Client: The target is a type II toxin-antitoxin system RelE/ParE family toxin from Gammaproteobacteria.

Target sequence: MGNQSTTIRITKTFDNTVDSAISHLALYTNEDDVIDRVIALINHFETHVLDNPYIYSRCIELTQLGVASVREFNYDGFRILYEVQKNRDDSLTIEVLLLLLQNQSIQNQLIEHCLLYK

Starting nanobody, numbered sequentially along the chain: QVQLQESGGGLVQAGGSLRLSCKASGIRGIIREWTWYRQAPGKERELVALIEILGAGETVDSVKGRFTISRDNVQNTVYLEMNNLKPEDTAVYYCNAVVGADGDEYWGQGTQVTVSS

Predicted starting complex, target first:
């Protein structure tokens, strides 16, 4: 029977940040190559986070802002911010929140994508 | 220009299996969501399964346990593995892709699945 204890959910905000990252990097390099890098990132994230949802560190910037539930995956110059939520039946849900470039300000991206899009 | 091409349909006996594929070409951006729909003669088109760029796919209750949706993000391809097929699964199966945050939606032309009793 399908007793998967961990599921992944994405948000509209994540979708927006994916498009923003691609658009930004495509100013400096071939867009198809950027898309390939993002696809590789997403595949790599999925494999590792399903294997161990808690393995990656909490996001320090968000913890300092009072949000301690967000974890950060770093790969190939990208950051994926996500949360792990324990459901009532003890299964886990991974909520994927943002894709950022390593040099981006988390506060600016939260304002642009999370506070202004609600 | 974006094109979605379904393949893998055909005639099969009840209890048999088929694997549908849908490949997208001409994509500008990231396919965020794939959906399979089906439409039997004289019936409304109905959702069968969906899968996002991340996470496991989901199927509707009527095919749960028999159908599995999967994807290959590198190949821009979605699959529908159909097992223990029944005559009531007879329909034209359509793939659908949603691209980018703007939600641009694309449809394939469909592939016929016929399940004989």
């Amino acid at each position: 029977m399908g007793n998967q204890s961990t599921t992944i959910r994405i948000t509209k905000t994540f979708d927006n940040t994916v498009d923003s990252a691609i658009s930004h990097l495509a100013l400096y390099t071939n867009e198809d190559d950027v898309i390939d890098r993002v696809i590789a990132l997403i595949n790599h994230f999925e494999t590792h986070v399903l294997d161990n949802p808690y393995i990656y560190s909490r996001c320090i910037e968000l913890t300092q802002l009072g949000v301690a539930s967000v974890r950060e995956f770093n790969y190939d110059g990208f950051r994926i911010l996500y949360e792990v939520q324990k459901n009532r039946d003890d299964s886990l849900t991974i909520e994927v929140l943002l894709l950022l470039l390593q040099n981006q300000s988390i506060q600016n991206q939260l304002i642009e994508h999370c506070l202004l899009y609600k | 220009q974006v094109q979605l091409q379904e393949s893998g349909g055909g005639l099969v006996q009840a209890g048999g299996s088929l694997r549908l594929s849908c490949k997208a070409s001409g994509i500008r951006g990231i396919i965020r969501e794939w959906t399979w729909y089906r439409q039997a003669p004289g019936k409304e088109r109905e959702l069968v399964a969906l899968i996002e760029i991340l996470g496991a796919g989901e199927t509707v209750d009527s095919v749960k346990g028999r159908f599995t949706i999967s994807r290959d993000n590198v190949q821009n391809t979605v699959y529908l593995e159909m097992n223990n097929l029944k005559p009531e699964d007879t329909a034209v199966y359509y793939c659908n892709a949603v691209v980018g945050a703007d939600g641009d939606e694309y449809w394939g032309q469909g592939t016929q699945v016929t399940v004989s009793s």

Consultant: Every structure and every change in binding here comes from computation, not measurement.

Client: The first step combines G29I and I30F in the binder's CDR1 with E52W in CDR2. What happens?

Consultant: The predicted effect is strongly negative. Originally, G29 grazes target I35, I30 rests against target I22 and I39, and E52 lies on target I10. With larger side chains at all three positions, no reliable bound arrangement emerges. Crowding is plausible, though no single mutation can be blamed. The starting sequence remains the working design.

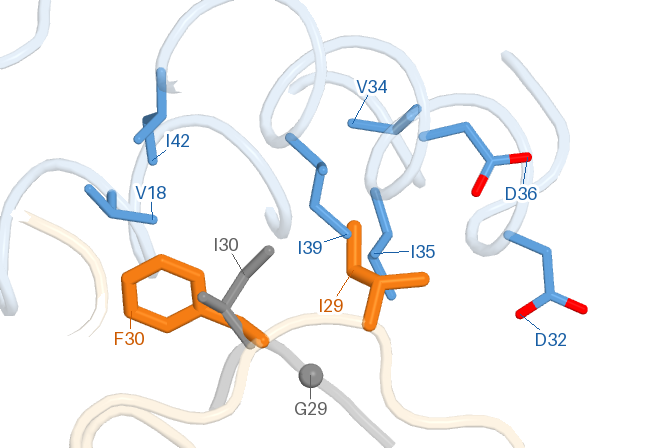
I30F and G29I overlaid on the earlier pose near target I35 and I39, with old side chains gray, new ones orange and target residues blue. Here and below, any dashes link polar atoms that lie close in one sampled model; a bond that most other predictions lack is treated as absent in the text.

Client: What about G29A alone?

Consultant: Predicted binding is weaker, so G29 stays. Alanine brushes target I35 just as glycine does, while binder A101, over in CDR3, loses its packing against target D15. The extra methyl gains nothing, and the loop may need glycine's backbone freedom.

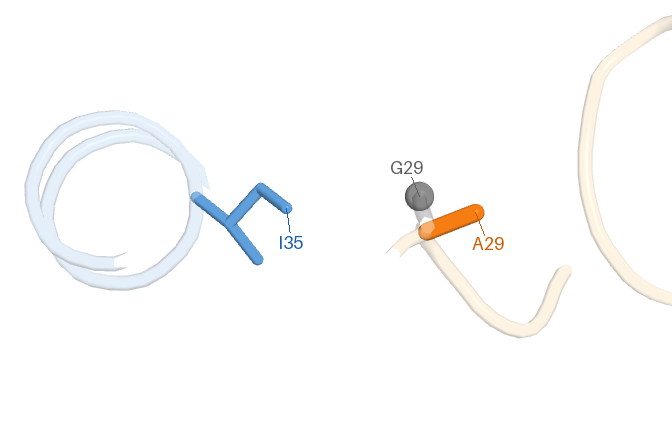
G29A beside target I35.

Client: And I30A?

Consultant: That is expected to hurt badly. Isoleucine reaches the helical target residues I22 and I39, whereas the alanine variant has no dependable pose. I infer that a methyl is too small to cover this hydrophobic patch, making I30 an anchor. It stays.

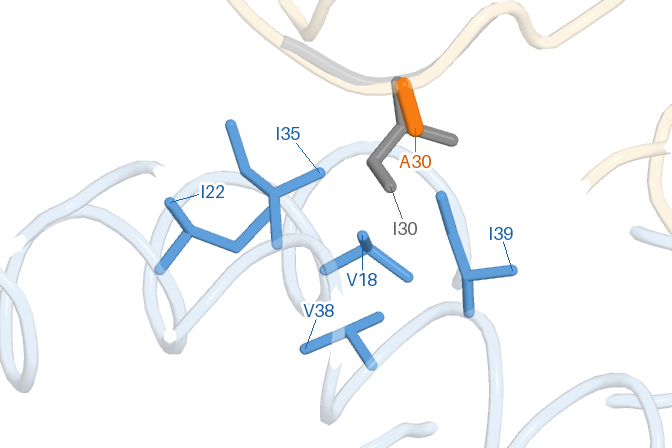
I30A overlaid on the earlier pose, with target V18, I22, I35, V38 and I39.

Client: How do G29H, I53L and A101V fare together?

Consultant: The modelled interface deteriorates. H29 only skims target E31 and I35, and L53 meets target I42 as isoleucine does. A101 packs against target D15, N16 and D19, with backbone hydrogen bonds to K12 and D19; valine loses the D15 contact and the K12 bond. Binder L54 also leaves target F45. Valine's branch may fit poorly against the helix, but its share is uncertain. None is kept.

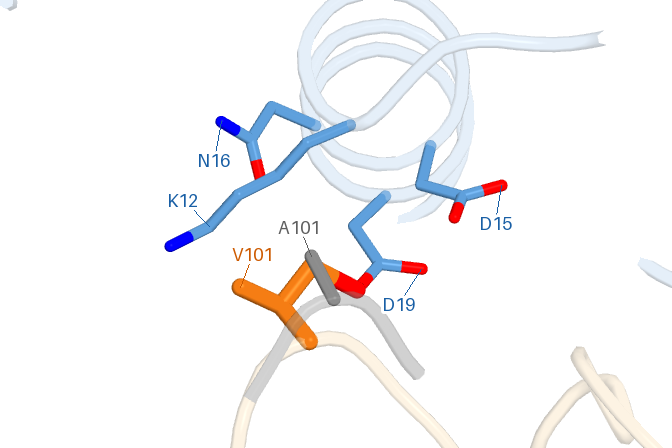
A101V with target K12, D15, N16 and D19.

Client: Suppose we make R28K, R32M and A56G.

Consultant: Predicted binding is stronger, and all three enter the working design. Binder positions 28 and 56 make no lasting target contact before or after. At 32, methionine gives up arginine's salt bridge to target D15, but still packs there and also reaches target V18. Binder I30 gains V18 too, and L54 gains target I8. A flexible nonpolar chain may suit the edge of this hydrophobic patch, although the credit belongs to the set.

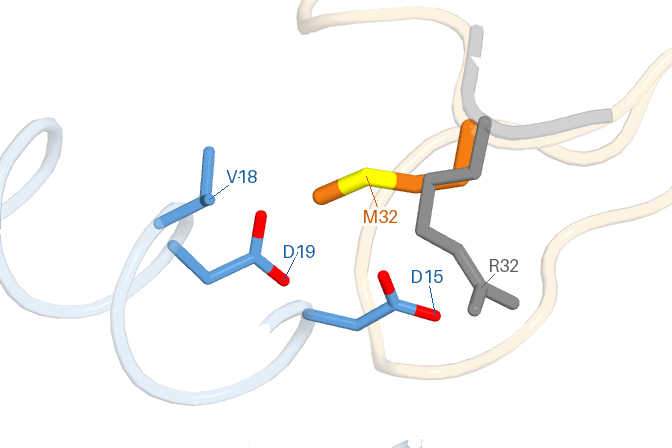
R32M with target D15, V18 and D19.

Client: What does I30T do?

Consultant: It is predicted to be very harmful. I30 now touches target V18, I22 and I39, and with threonine the binder finds no convincing placement. Threonine is branched like isoleucine, but shorter and polar. Together with the alanine result, this suggests the patch needs enough nonpolar bulk. We retain I30.

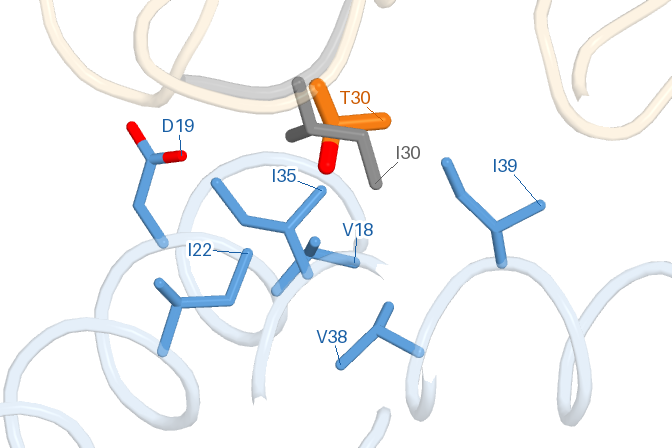
I30T overlaid on the earlier pose, with target V18, I22 and I39 among its neighbors.

Client: Next, M32F, G55E and D102K?

Consultant: The predicted effect is negative. F32 keeps methionine's contacts with target D15 and V18, and position 102 still just grazes target K12 and D19. E55 trades glycine's backbone hydrogen bond to target E46 for packing on R9 and I10 and a bond to the I10 backbone. Binder K28 gains a salt bridge with target D32, but E52 loses target I10, and L54 loses target F45 and V96. Disturbed CDR2 packing may outweigh the additions. The working design is unchanged.

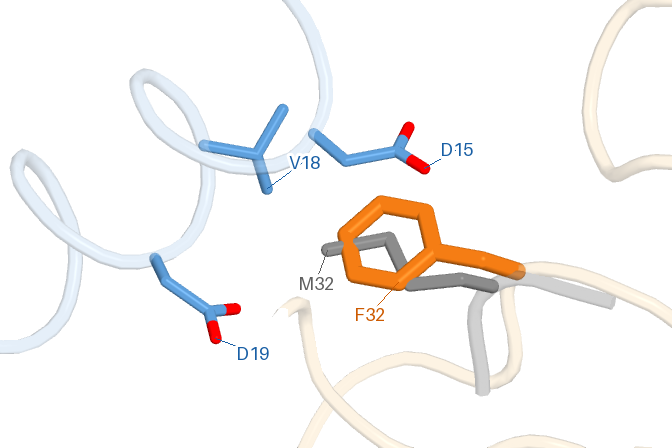
M32F with target D15, V18 and D19.

Client: How about I53T, G55T and D102S?

Consultant: The modelled interface deteriorates sharply, leaving no trustworthy pose, and we drop the set. Beforehand, I53 covers target I42, G55 bonds to target E46, and D102 hardly reaches the target. Making 53 polar while adding a branched side chain at 55 could unsettle CDR2, but these effects cannot be separated.

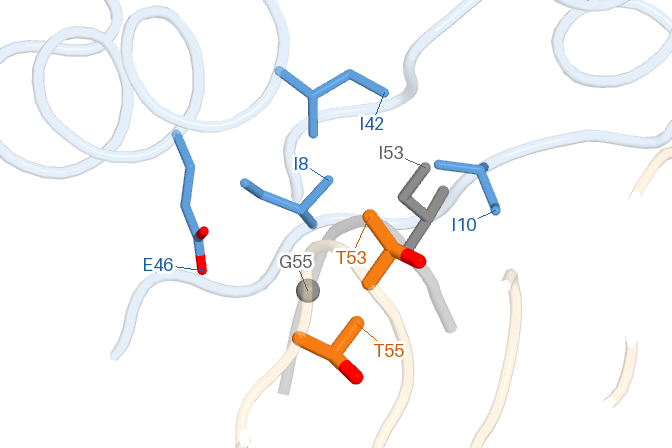
I53T and G55T with target I8, I10, I42 and E46.

Client: And E52I with I53L and A101V?

Consultant: Predicted binding is much weaker, so these are discarded. I52 and L53 preserve the contacts with target I10 and I42. V101 packs against target D15 and D19, but loses N16 and alanine's backbone hydrogen bonds. Elsewhere, binder I30 loses target I39, M32 loses target V18, and framework N73 loses its hydrogen bond to target N43. Such scattered losses suggest the whole binder sits less well, despite the more hydrophobic side chains.

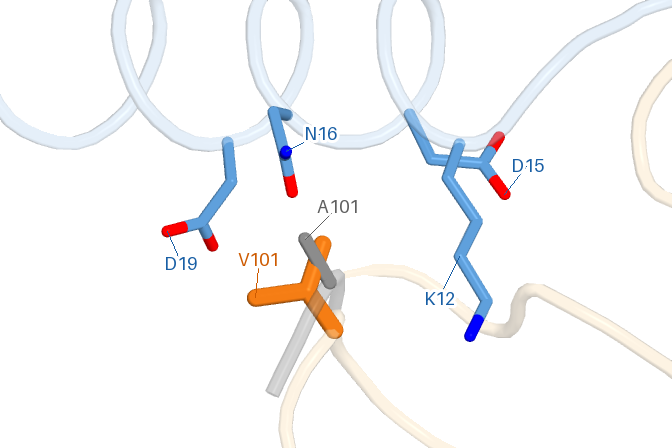
A101V beside target K12, D15, N16 and D19.

Client: What comes of G29M, E52I and A101N?

Consultant: They are expected to hurt severely, and none carries forward. The original residues meet target I35, I10 and the helix around D19, respectively; the variant has no credible docking arrangement to compare. Enlarging the small residues at 29 and 101 may contribute, but E52I could as well.

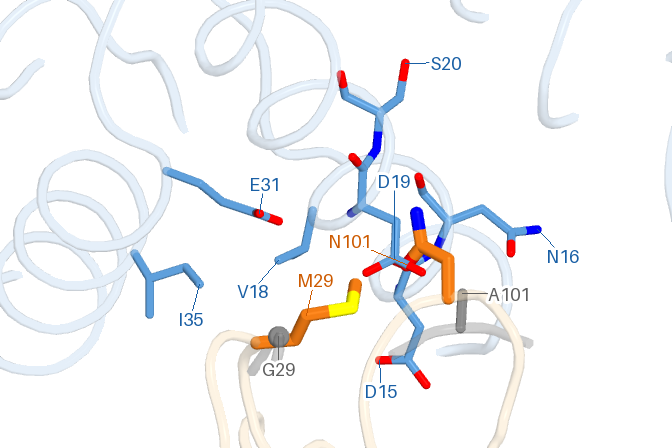
A101N and G29M overlaid on the earlier pose, near target D15, N16, D19, E31 and I35.

Client: What if the only mutation is I53S?

Consultant: It is predicted to be harmful. Isoleucine packs against target I42, while serine only brushes I10 and I42, and neighboring binder L54 loses target I8. A salt bridge appears between binder K28 and target D32, evidently without compensating. A small polar residue seems to leave this nonpolar surface poorly covered, so I53 stays.

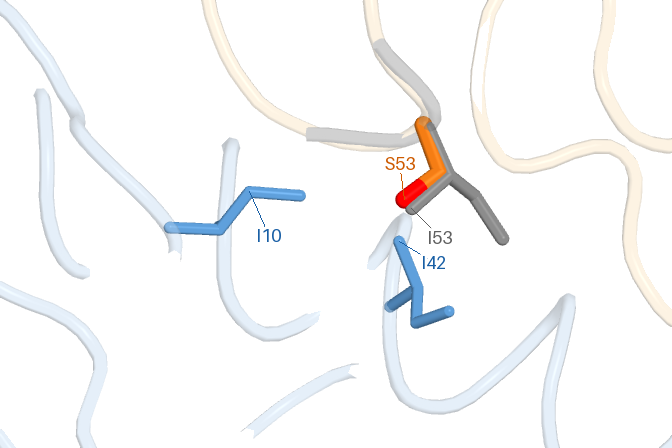
I53S with target I10 and I42.

Client: And G57P, in CDR2?

Consultant: The modelled interface improves, and P57 joins the working design. Neither glycine nor proline holds a contact with the target, but binder I30 now also packs against target I35. Proline restricts the backbone and might steady CDR2 in a useful shape, though the contacts do not establish that.

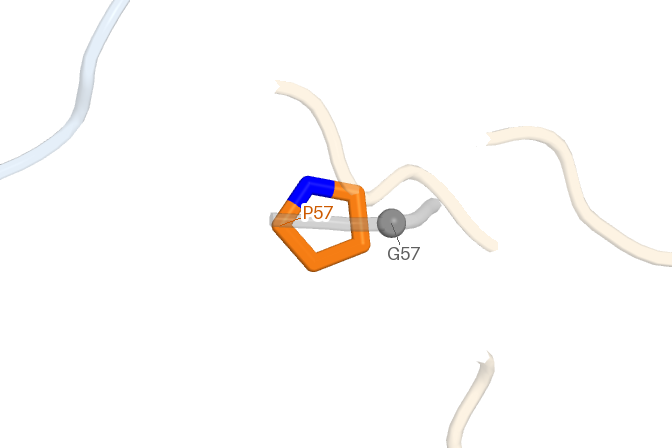
G57P, with no target residue close enough to be drawn.

Client: How does the combination of M32I, E52D and L54Y do?

Consultant: The predicted effect is heavily negative, with no reliable pose, so we keep the previous residues. L54 nestles among target I8, I10, F14, I42, F45, E46 and V96, a mostly hydrophobic pocket where strands meet helices. Tyrosine's ring and hydroxyl may not fit. However, branching at 32, against target D15 and V18, or shortening 52, against target I10, could also matter.

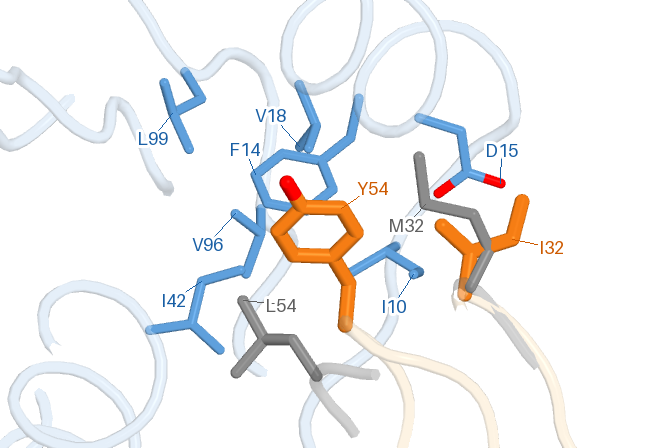
L54Y and M32I overlaid on the earlier pose, with target I10, F14, D15, V18, I42, V96 and L99.

Client: What about G55K by itself?

Consultant: Predicted binding is far weaker. Glycine hydrogen-bonds to target E46 through its backbone, and the lysine variant settles into no convincing pose, despite offering that glutamate an opposite charge. Variants containing glutamate or threonine here also fare worse, so this position probably needs glycine's small size or flexibility. G55 remains.

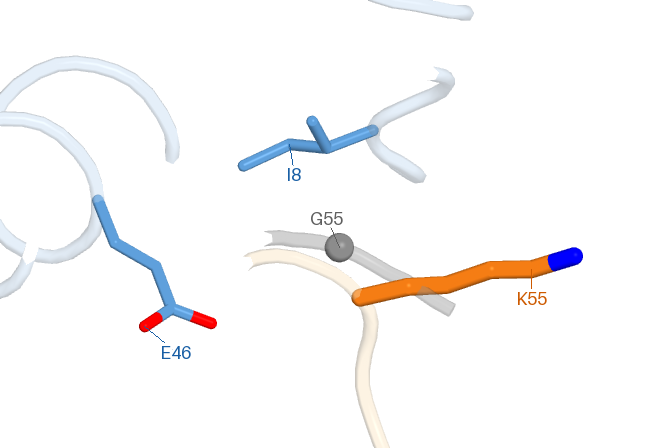
G55K with target I8 and E46.

Client: And V98R, in CDR3?

Consultant: It is expected to help, and the working design takes it. Valine makes no sustained target contact, while the longer, positive arginine forms a salt bridge with target D15. That aspartate lost its pairing with the binder when R32 became methionine. The likely benefit is having both a charge partner for D15 and M32's packing on target V18.

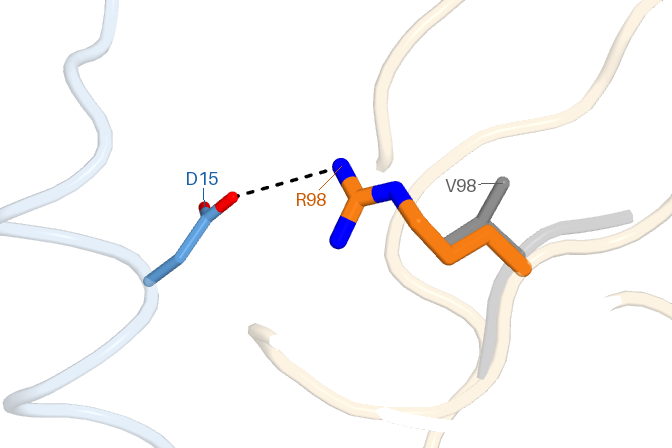
V98R with target D15.

Client: What does V99A do?

Consultant: It is predicted to be harmless, with essentially no gain either. Neither valine nor alanine engages the target steadily, which fits the lack of change. We keep V99.

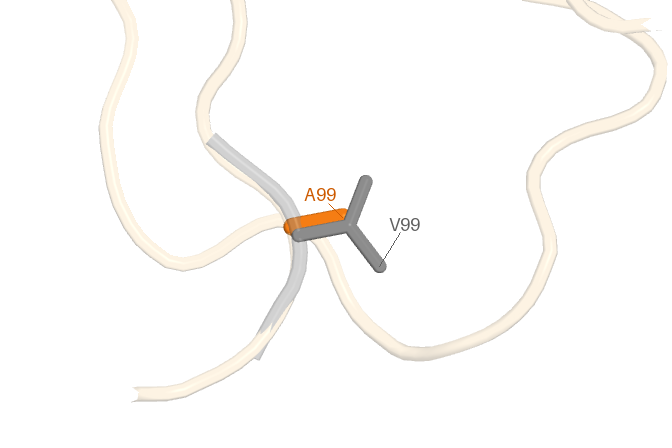
V99A, with no target residue near enough to be drawn.

Client: Which design comes out best overall?

Consultant: The one carrying R28K, R32M, A56G, G57P and V98R. Its modelled interface is confident, and predicted binding is much stronger than at the start.

Its sequence: QVQLQESGGGLVQAGGSLRLSCKASGIKGIIMEWTWYRQAPGKERELVALIEILGGPETVDSVKGRFTISRDNVQNTVYLEMNNLKPEDTAVYYCNARVGADGDEYWGQGTQVTVSS

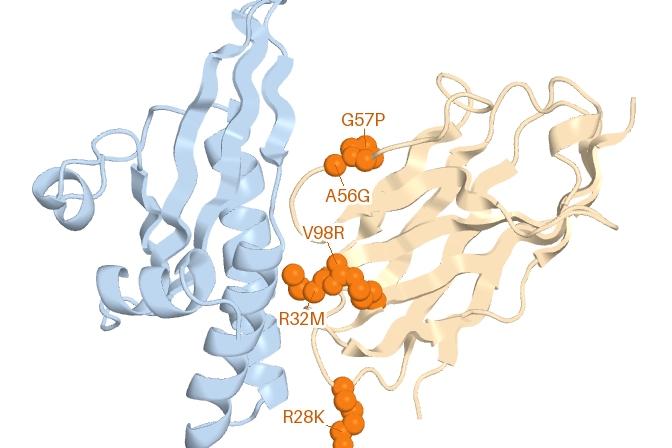
The whole final complex, with the target pale blue, the binder pale orange and side chains that differ from the start as orange spheres.

Client: So what does this target want from a binder?

Consultant: The predictions favor aliphatic side chains on its hydrophobic surfaces. Binder I30 covers target V18, I22, I35 and I39, with M32 alongside on D15 and V18. I53 covers target I42, E52 rests on I10, and L54 occupies the pocket around F14, F45 and V96.

Polar contacts complete the interface. Binder R98 pairs with target D15, while A101 packs against D15 and N16 and bonds to D19 through its backbone. Target E46 takes a backbone hydrogen bond from binder G55 and a salt bridge from framework R71, and framework N73 bonds to target N43, although neither framework position is tested by mutation.

The predictions also favor glycine at binder positions 29 and 55 and proline at 57, probably for loop shape. They argue against small or polar residues at 30 and 53. Larger residues at 54 and 101 and replacements for E52 look unpromising too, though that evidence comes only from combined mutations.